# Side-chain replacements in a minibinder against a *Synechococcus* DNA-binding protein

The target was a terminase gpP N-terminus-related DNA-binding protein from an unclassified *Synechococcus*.

Target sequence: MTPQMRQAARLYADGYSQEKIAERLSIRQKTVSNWATQCPLWQQEVTLIQAQLFHESNARTLKLANVCIPTLGDFIADPNTPPQHRLAAIGLTLQHARHQADHALRVRQAEALEQRIAAIEALQEQQAIDIEHRPVHELASGF

Starting binder sequence: SEEREEKAEEVERFIRRTERQIDFLRMMIRRARREAEGPDDEEAQRAVRKLRRAIRIKREILGLLRLILRLLQ

This is the structural model for those sequences.
Amino acid sequence: MTPQMRQAARLYADGYSQEKIAERLSIRQKTVSNWATQCPLWQQEVTLIQAQLFHESNARTLKLANVCIPTLGDFIADPNTPPQHRLAAIGLTLQHARHQADHALRVRQAEALEQRIAAIEALQEQQAIDIEHRPVHELASGF
Amino acid sequence: SEEREEKAEEVERFIRRTERQIDFLRMMIRRARREAEGPDDEEAQRAVRKLRRAIRIKREILGLLRLILRLLQ
């Protein structure tokens, strides 16, 4: 897999459209589309990046919600904001304040989940290592 | 207007990023169920419940981002 293909996978995981990825890398959009639909190695790379971002994204997602509150405040204060959107923004702001008391618990739950996934992956690696260290006669008979 | 369009594009990027993370979490749920040691695998069931909770948190953020995008037009 080329460095260009890895760079495209990172951009995809970061939410860039295939069109925007192609623009940034100076390649055809069809090339990116072919990777996404027909290249298992590229799809696997995206999956690996998503696993890495799961830890960061969970914490960043909670931080992003906190940053969005001032933007919602601006919309609530803007006299041009339609009434239904104003009520929705007020509702989300109040819901967020309630969820902030559970922030530490949600972060701990996210960390525990990531540790659980890592433990599952470590067990899968240990099973592969155990197979690799099996006596030669066992490996030969398994074929 | 130009600044507003730039903000809208960035919000759209965060929406797609969050959607793709939800798709990844759904894939991890399918993997956990497929790799479970029988229907009573308590560790797999607990992993699935925690992955579903992570999806719920990301759906809340997705709703916030979509509201912001609508307000930016």

All structures and changes in binding described here were predicted by computation, and none was measured.

## Met27 to Lys

Replacing Met27 with Lys in the binder's first helix left predicted affinity about the same. Methionine had rested against target Thr47, and lysine hydrogen-bonded to it instead, apparently an even trade. The starting design was kept.

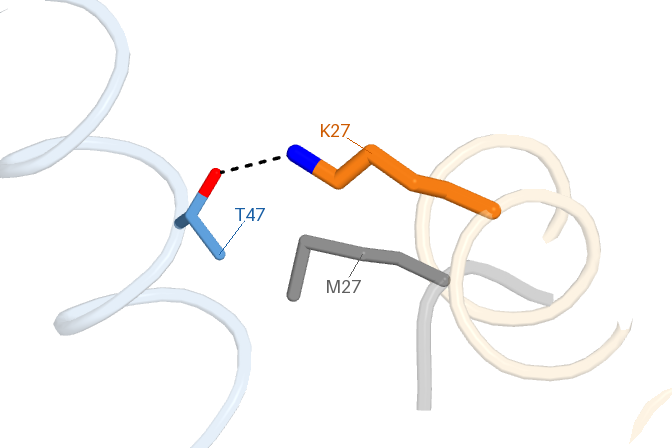
Met27 to Lys beside target Thr47, with the old side chain gray, the new one orange and the target blue. Throughout, dashed lines are the polar contacts of just the one model drawn; the text goes by what most predictions agree on, which may be fewer bonds.

## Gln21 to Asn and Phe24 to Thr

With Gln21 to Asn and Phe24 to Thr, both in the first helix, the variant ranked far worse and could not be placed reliably on the target. Gln21 had only grazed the surface, whereas Phe24 had covered target Thr47, Gln50, Ala51 and Phe54. Losing that broad ring was the likelier cause, though the replacements were not tested separately.

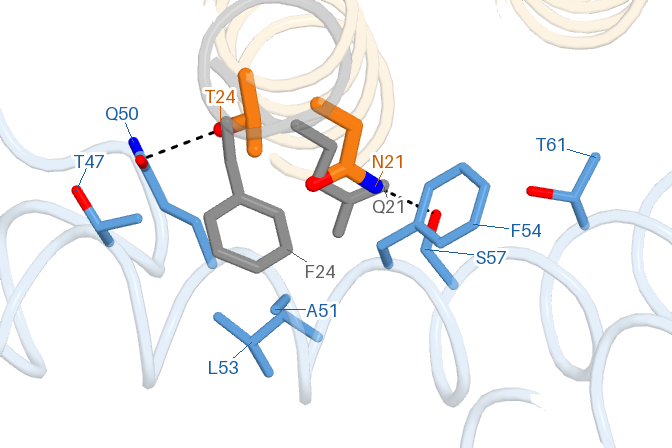
Gln21 to Asn and Phe24 to Thr near target Thr47, Gln50, Ala51 and Phe54.

## Leu64 to Gln and Leu67 to Phe

Leu64 to Gln and Leu67 to Phe, in the binder's second helix, made little predicted difference and were not kept. Position 64 traded target Ala65 for Leu92, while Phe67 retained leucine's partners, target Ala88, Ala89 and Leu92. That nonpolar patch seemed to accept a ring without rewarding it.

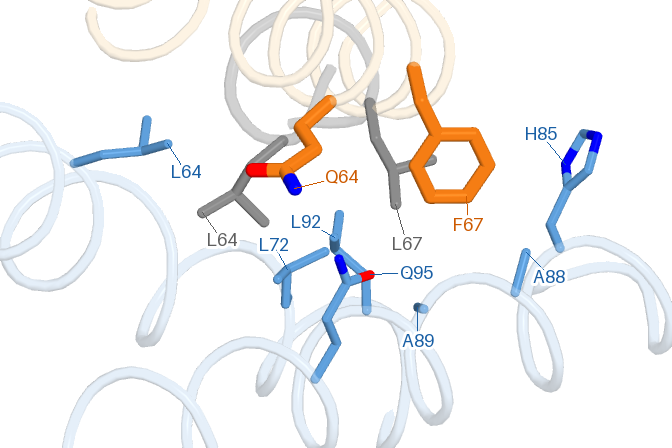
Leu64 to Gln and Leu67 to Phe near target Ala88, Ala89 and Leu92.

## Lys50 to Pro and Ile61 to Met

A variant combining Lys50 to Pro and Ile61 to Met in the second helix ranked level with the starting design, which stayed. Position 50 switched from target Leu113 to Phe143, and flexible Met61 preserved isoleucine's contacts with target Thr61 and Ala65. Proline usually strains a helix, but no net cost appeared.

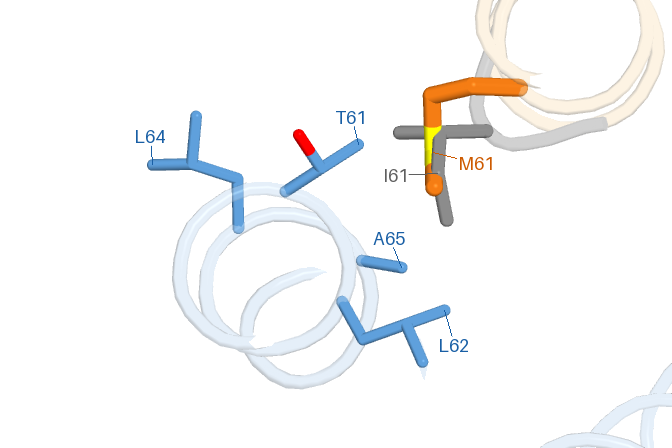
Ile61 to Met beside target Thr61 and Ala65.

## Glu35 to Val

Glu35 to Val, late in the first helix, was expected neither to help nor to hurt, and was dropped. Neither side chain touched the target consistently, so valine's nonpolar surface apparently had nothing to bury itself against.

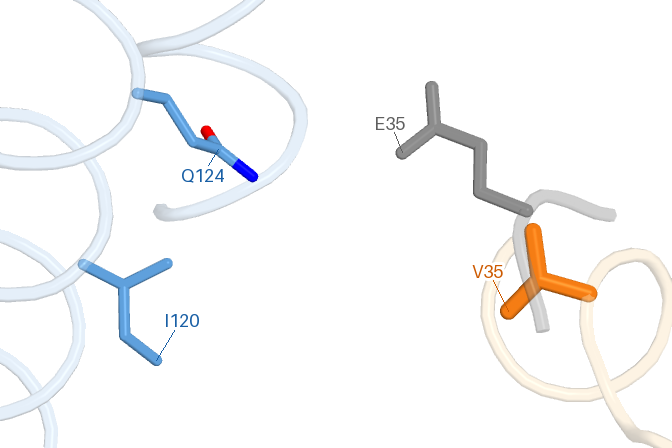
Glu35 to Val, shown with target Ile120 and Gln124.

## Arg16 to Met and Arg31 to Tyr

Together, Arg16 to Met and Arg31 to Tyr in the first helix were predicted to weaken binding. Arg16 had hydrogen-bonded to the backbone of target Gly15 and touched Ser17. Methionine still reached Gly15, but its side chain cannot donate that bond. Position 31 had no lasting target contact before or after, which pointed toward position 16 without proving it responsible.

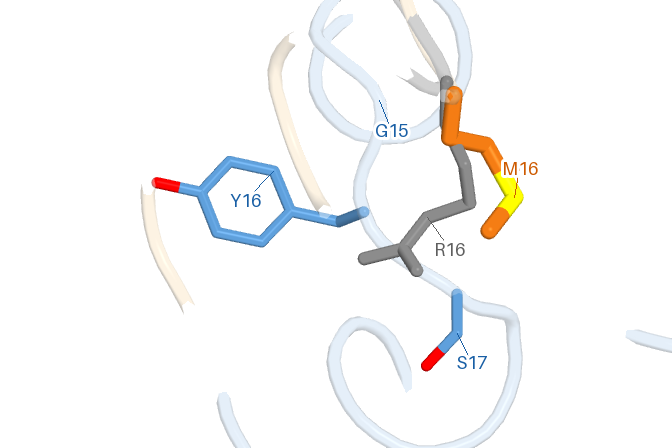
Arg16 to Met beside target Gly15, Tyr16 and Ser17.

## Arg13 to Lys and Arg16 to Met

Predicted affinity fell sharply with Arg13 to Lys and Arg16 to Met in the first helix. Lys13 still lay against target Gly15 and Tyr16 but lost arginine's hydrogen bond to the Asp14 backbone, and Met16 again lacked the bond to Gly15. New contacts elsewhere did not compensate. Since lysine preserved the charge at 13, arginine's reach and bonding geometry may have mattered more.

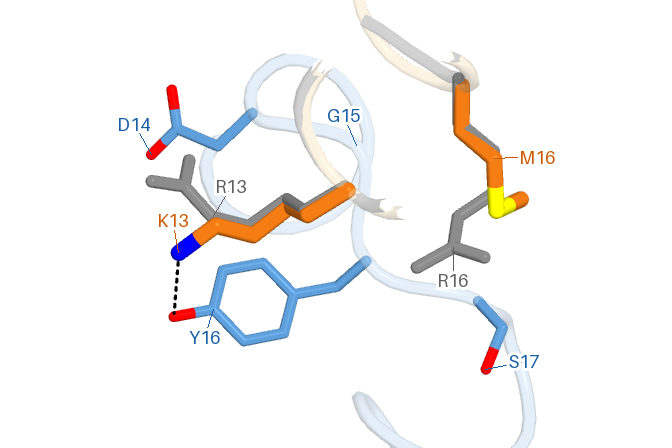
Arg13 to Lys and Arg16 to Met along target Asp14, Gly15, Tyr16 and Ser17.

## Arg13 to His

On its own, Arg13 to His ranked far worse, leaving no dependable model of the complex. Histidine can donate hydrogen bonds, but it was probably too short to reach the target's Asp14 backbone while also lying along Gly15 and Tyr16.

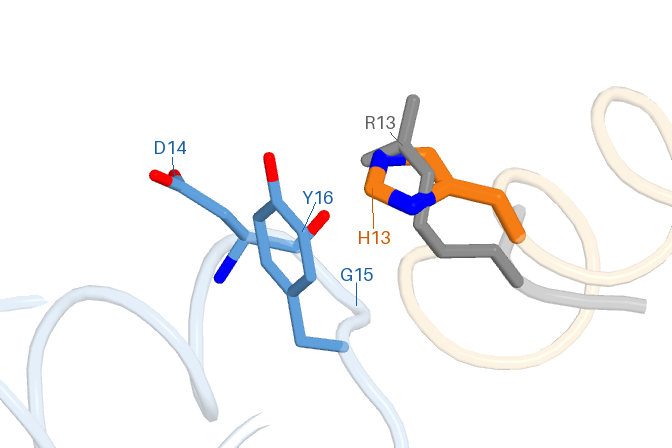
Arg13 to His near target Asp14, Gly15 and Tyr16.

## Arg17 to Met and Leu51 to Phe

Arg17 to Met in the first helix and Leu51 to Phe in the second were together predicted to strengthen binding. Methionine kept the contact with target Asp14 while removing a positive charge close to target Arg60. Leu51 had lacked a consistent partner, but phenylalanine reached target Phe54 and Phe143. Reduced repulsion, added aromatic packing or both could explain the gain. This variant became the best design so far, and both replacements were carried forward.

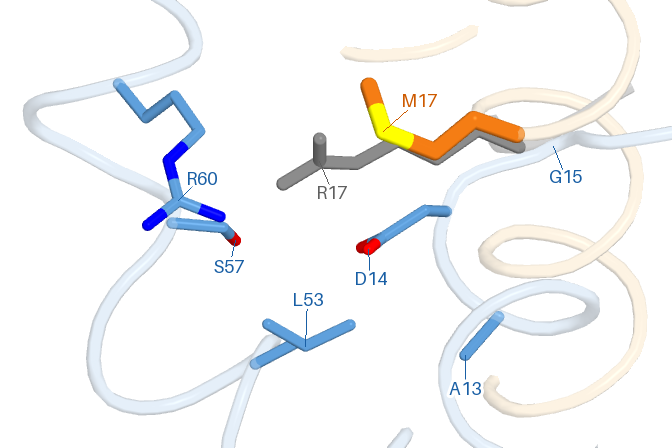
Arg17 to Met near target Asp14 and Arg60.

## Arg20 to Met and Lys50 to Trp

Against that design, Arg20 to Met in the first helix with Lys50 to Trp in the second ranked far worse, and its placement became uncertain. Arg20 had hydrogen-bonded to the backbone of target Tyr12 and Tyr16, which methionine's side chain cannot do. Lys50 had touched target Phe143, where bulky tryptophan may have fitted poorly. Either could have contributed.

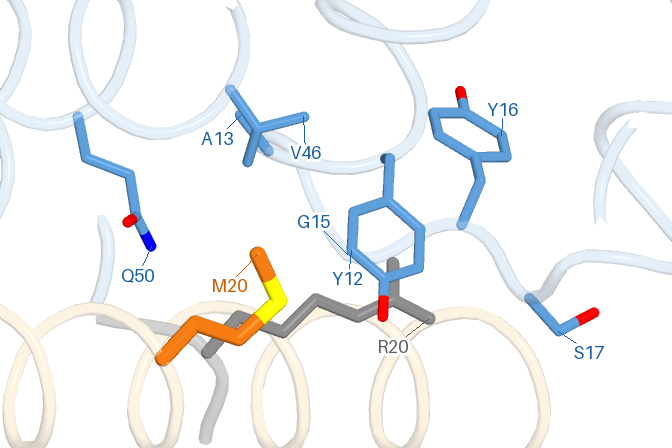
Arg20 to Met near target Tyr12, Gly15 and Tyr16.

## Arg13 to Phe

Arg13 to Phe was expected to hurt binding greatly, and no convincing bound arrangement emerged. A ring might have covered target Gly15 and Tyr16, but it had no donor for the Asp14 backbone. Like the lysine and histidine variants, this suggested a specific need for arginine.

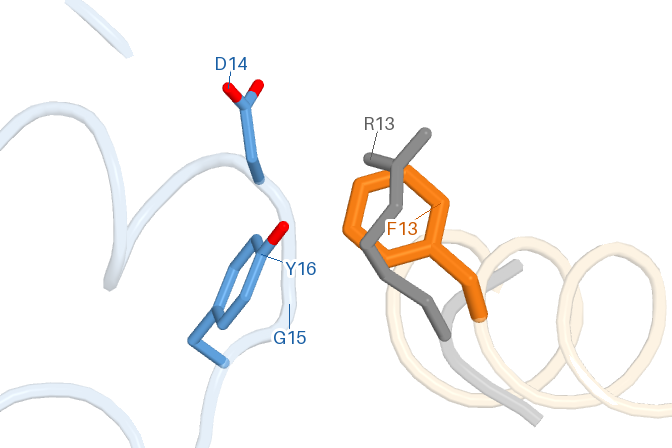
Arg13 to Phe near target Asp14, Gly15 and Tyr16.

## Glu60 to Gln

Predicted affinity hardly moved with Glu60 to Gln in the second helix, so glutamate stayed. Glutamine retained the hydrogen bond and packing with target His99 but lost the bond to Gln95. Neither that bond nor the negative charge appeared essential.

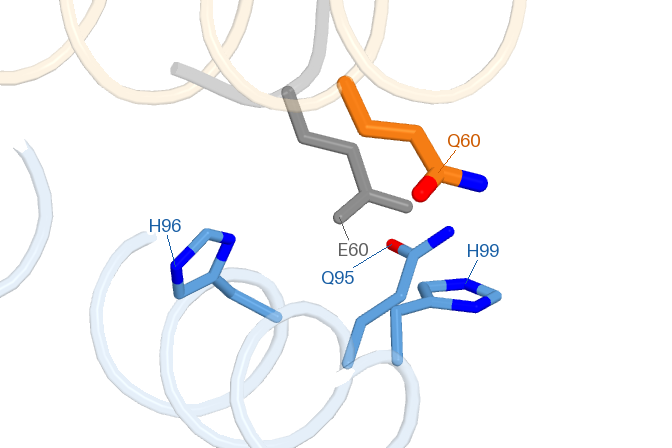
Glu60 to Gln beside target Gln95 and His99.

## Phe24 to Leu and Phe51 to Tyr

Phe24 to Leu and Phe51 to Tyr, one on each helix, lowered predicted affinity steeply. The binder shifted, and Leu24 kept only target Gln50 from the patch that phenylalanine had covered. Tyr51 left target Phe54 and Phe143 for Ala140. Both positions thus lost contact with target rings, a plausible cause, though their shares could not be separated.

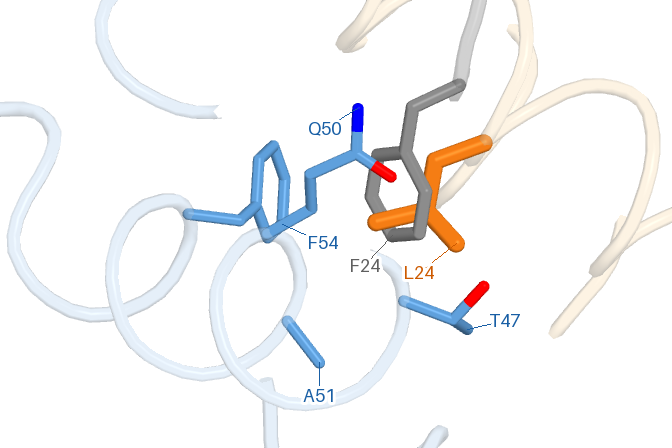
Phe24 to Leu beside target Thr47, Gln50, Ala51 and Phe54.

## Ile61 to Phe

The variant with Ile61 to Phe in the second helix ranked worse. Isoleucine had sat against target Leu64, whereas phenylalanine met target His96 and the binder moved. Since methionine had been tolerated in an earlier pair, the rigid ring was probably too bulky for this spot.

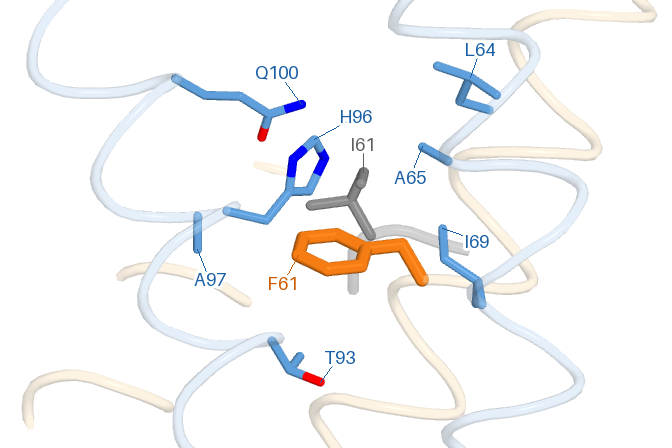
Ile61 to Phe near target Leu64, Ala65 and His96.

## Lys7 to Leu

Predicted affinity rose with Lys7 to Leu, early in the first helix. Lysine had made no stable target contact, but leucine settled against target Cys68. The binder shifted, bringing its Val11 onto target Leu64 and its Phe14 onto target Arg60. The added nonpolar packing apparently outweighed the costs: binder Phe51 left target Phe54, binder Ile68 left target Thr71, and binder Arg13 approached the like-charged Arg60. Leu7 joined Met17 and Phe51 in the best design so far.

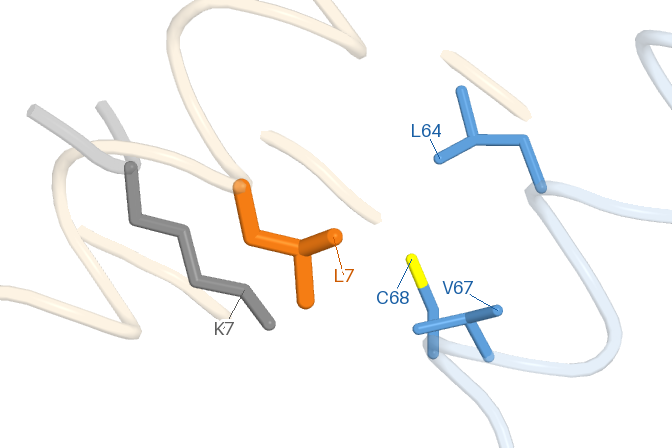
Lys7 to Leu near target Leu64, Val67 and Cys68.

## Phe24 to His

Phe24 to His was predicted to weaken binding. Phenylalanine by then touched target Thr47, Gln50, Ala51 and Phe143, and the smaller, more polar histidine kept only Thr47. Further along the first helix, Met28 lost target Leu139 and Arg31 lost backbone hydrogen bonds to target Ile131 and Glu132. This lone replacement supported the earlier hints that position 24 needed a large nonpolar ring.

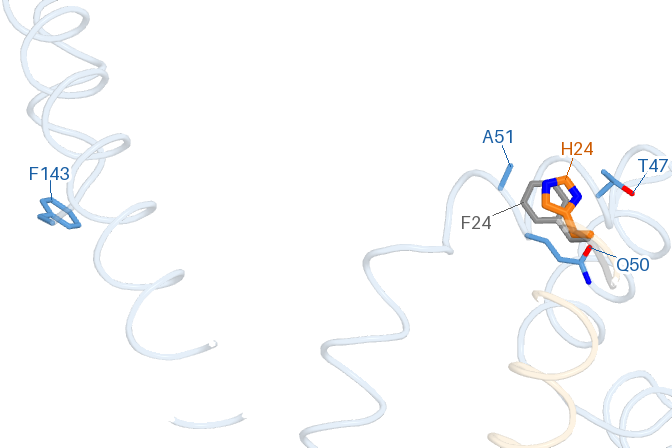
Phe24 to His beside target Thr47, Gln50, Ala51 and Phe143.

## Leu25 to Ile

Leu25 to Ile in the first helix ranked about even with the best design so far and was not adopted. Isoleucine held on to target Phe54 but lost Phe143, while binder Gln21 exchanged a hydrogen bond to target Ser57 for one to the Gln50 backbone. Either branched nonpolar side chain seemed adequate.

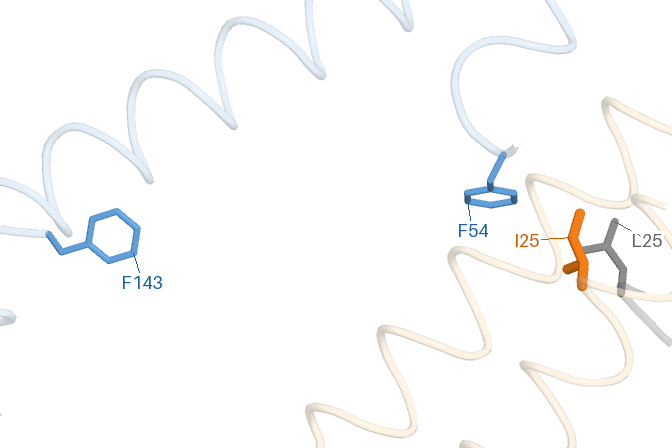
Leu25 to Ile beside target Phe54 and Phe143.

## Arg31 to Gln

Arg31 to Gln in the first helix left predicted binding essentially unchanged, and arginine was retained. It had formed a salt bridge with target Glu132 and hydrogen bonds to the backbone of Ile131, Glu132 and Arg134. Glutamine kept only the contact with target Val136. New contacts elsewhere, including binder Met27 with target Thr47, may have compensated, but the contacts did not clearly explain the tolerance.

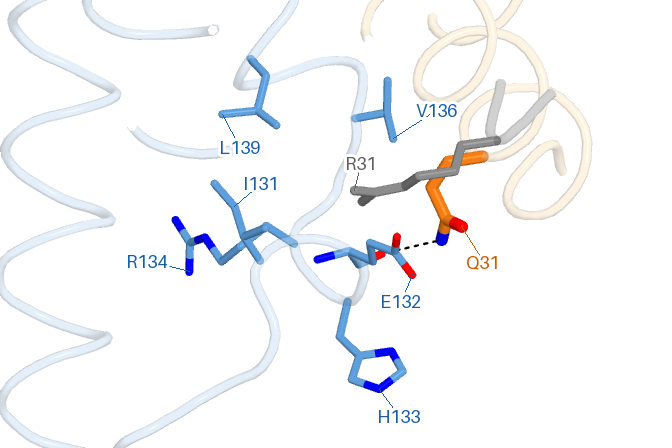
Arg31 to Gln near target Ile131, Glu132, Arg134 and Val136.

## The final design

The best design overall carried Lys7 to Leu, Arg17 to Met and Leu51 to Phe. It ranked far better than the start, and its interface was predicted with confidence.

Final binder sequence: SEEREELAEEVERFIRMTERQIDFLRMMIRRARREAEGPDDEEAQRAVRKFRRAIRIKREILGLLRLILRLLQ

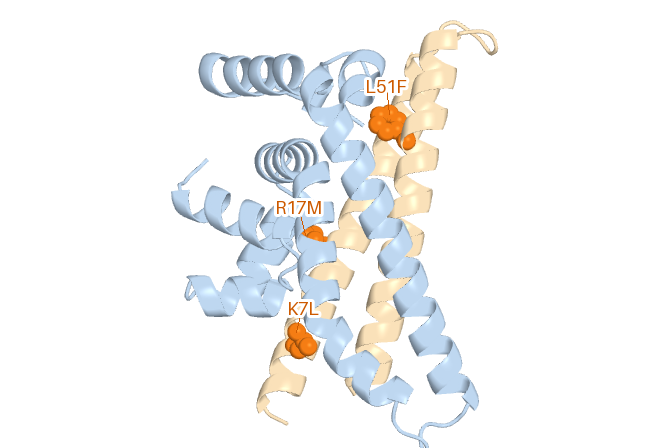
The final complex, with the target pale blue, the binder pale orange and the side chains that differ from the start as orange spheres.

## What this target wants from a binder

The predictions favor arginines that hydrogen-bond to the target backbone from Tyr12 to Tyr16. The case was strongest for binder Arg13, while the evidence for Arg16 and Arg20 came from paired replacements.

They also favor nonpolar packing: binder Phe24 over target Thr47, Gln50, Ala51 and Phe143, and binder Leu7 against target Cys68. Uncharged Met17 near target Arg60 and Phe51 against target Phe143 were favored as a pair. The binder's second helix added nonpolar contacts through Ile61, Leu64, Leu67, Ile68 and Leu71, along a target surface running from Thr61 to Phe75 and across to Leu92.

The predictions argue against replacing those arginines, putting a smaller or more polar side chain at binder position 24, or placing a bulky ring at 61. Binder positions 25, 27, 31, 35 and 60 each tolerated the replacement tried alone there, so even an elaborate modelled network like Arg31's need not be essential to predicted affinity.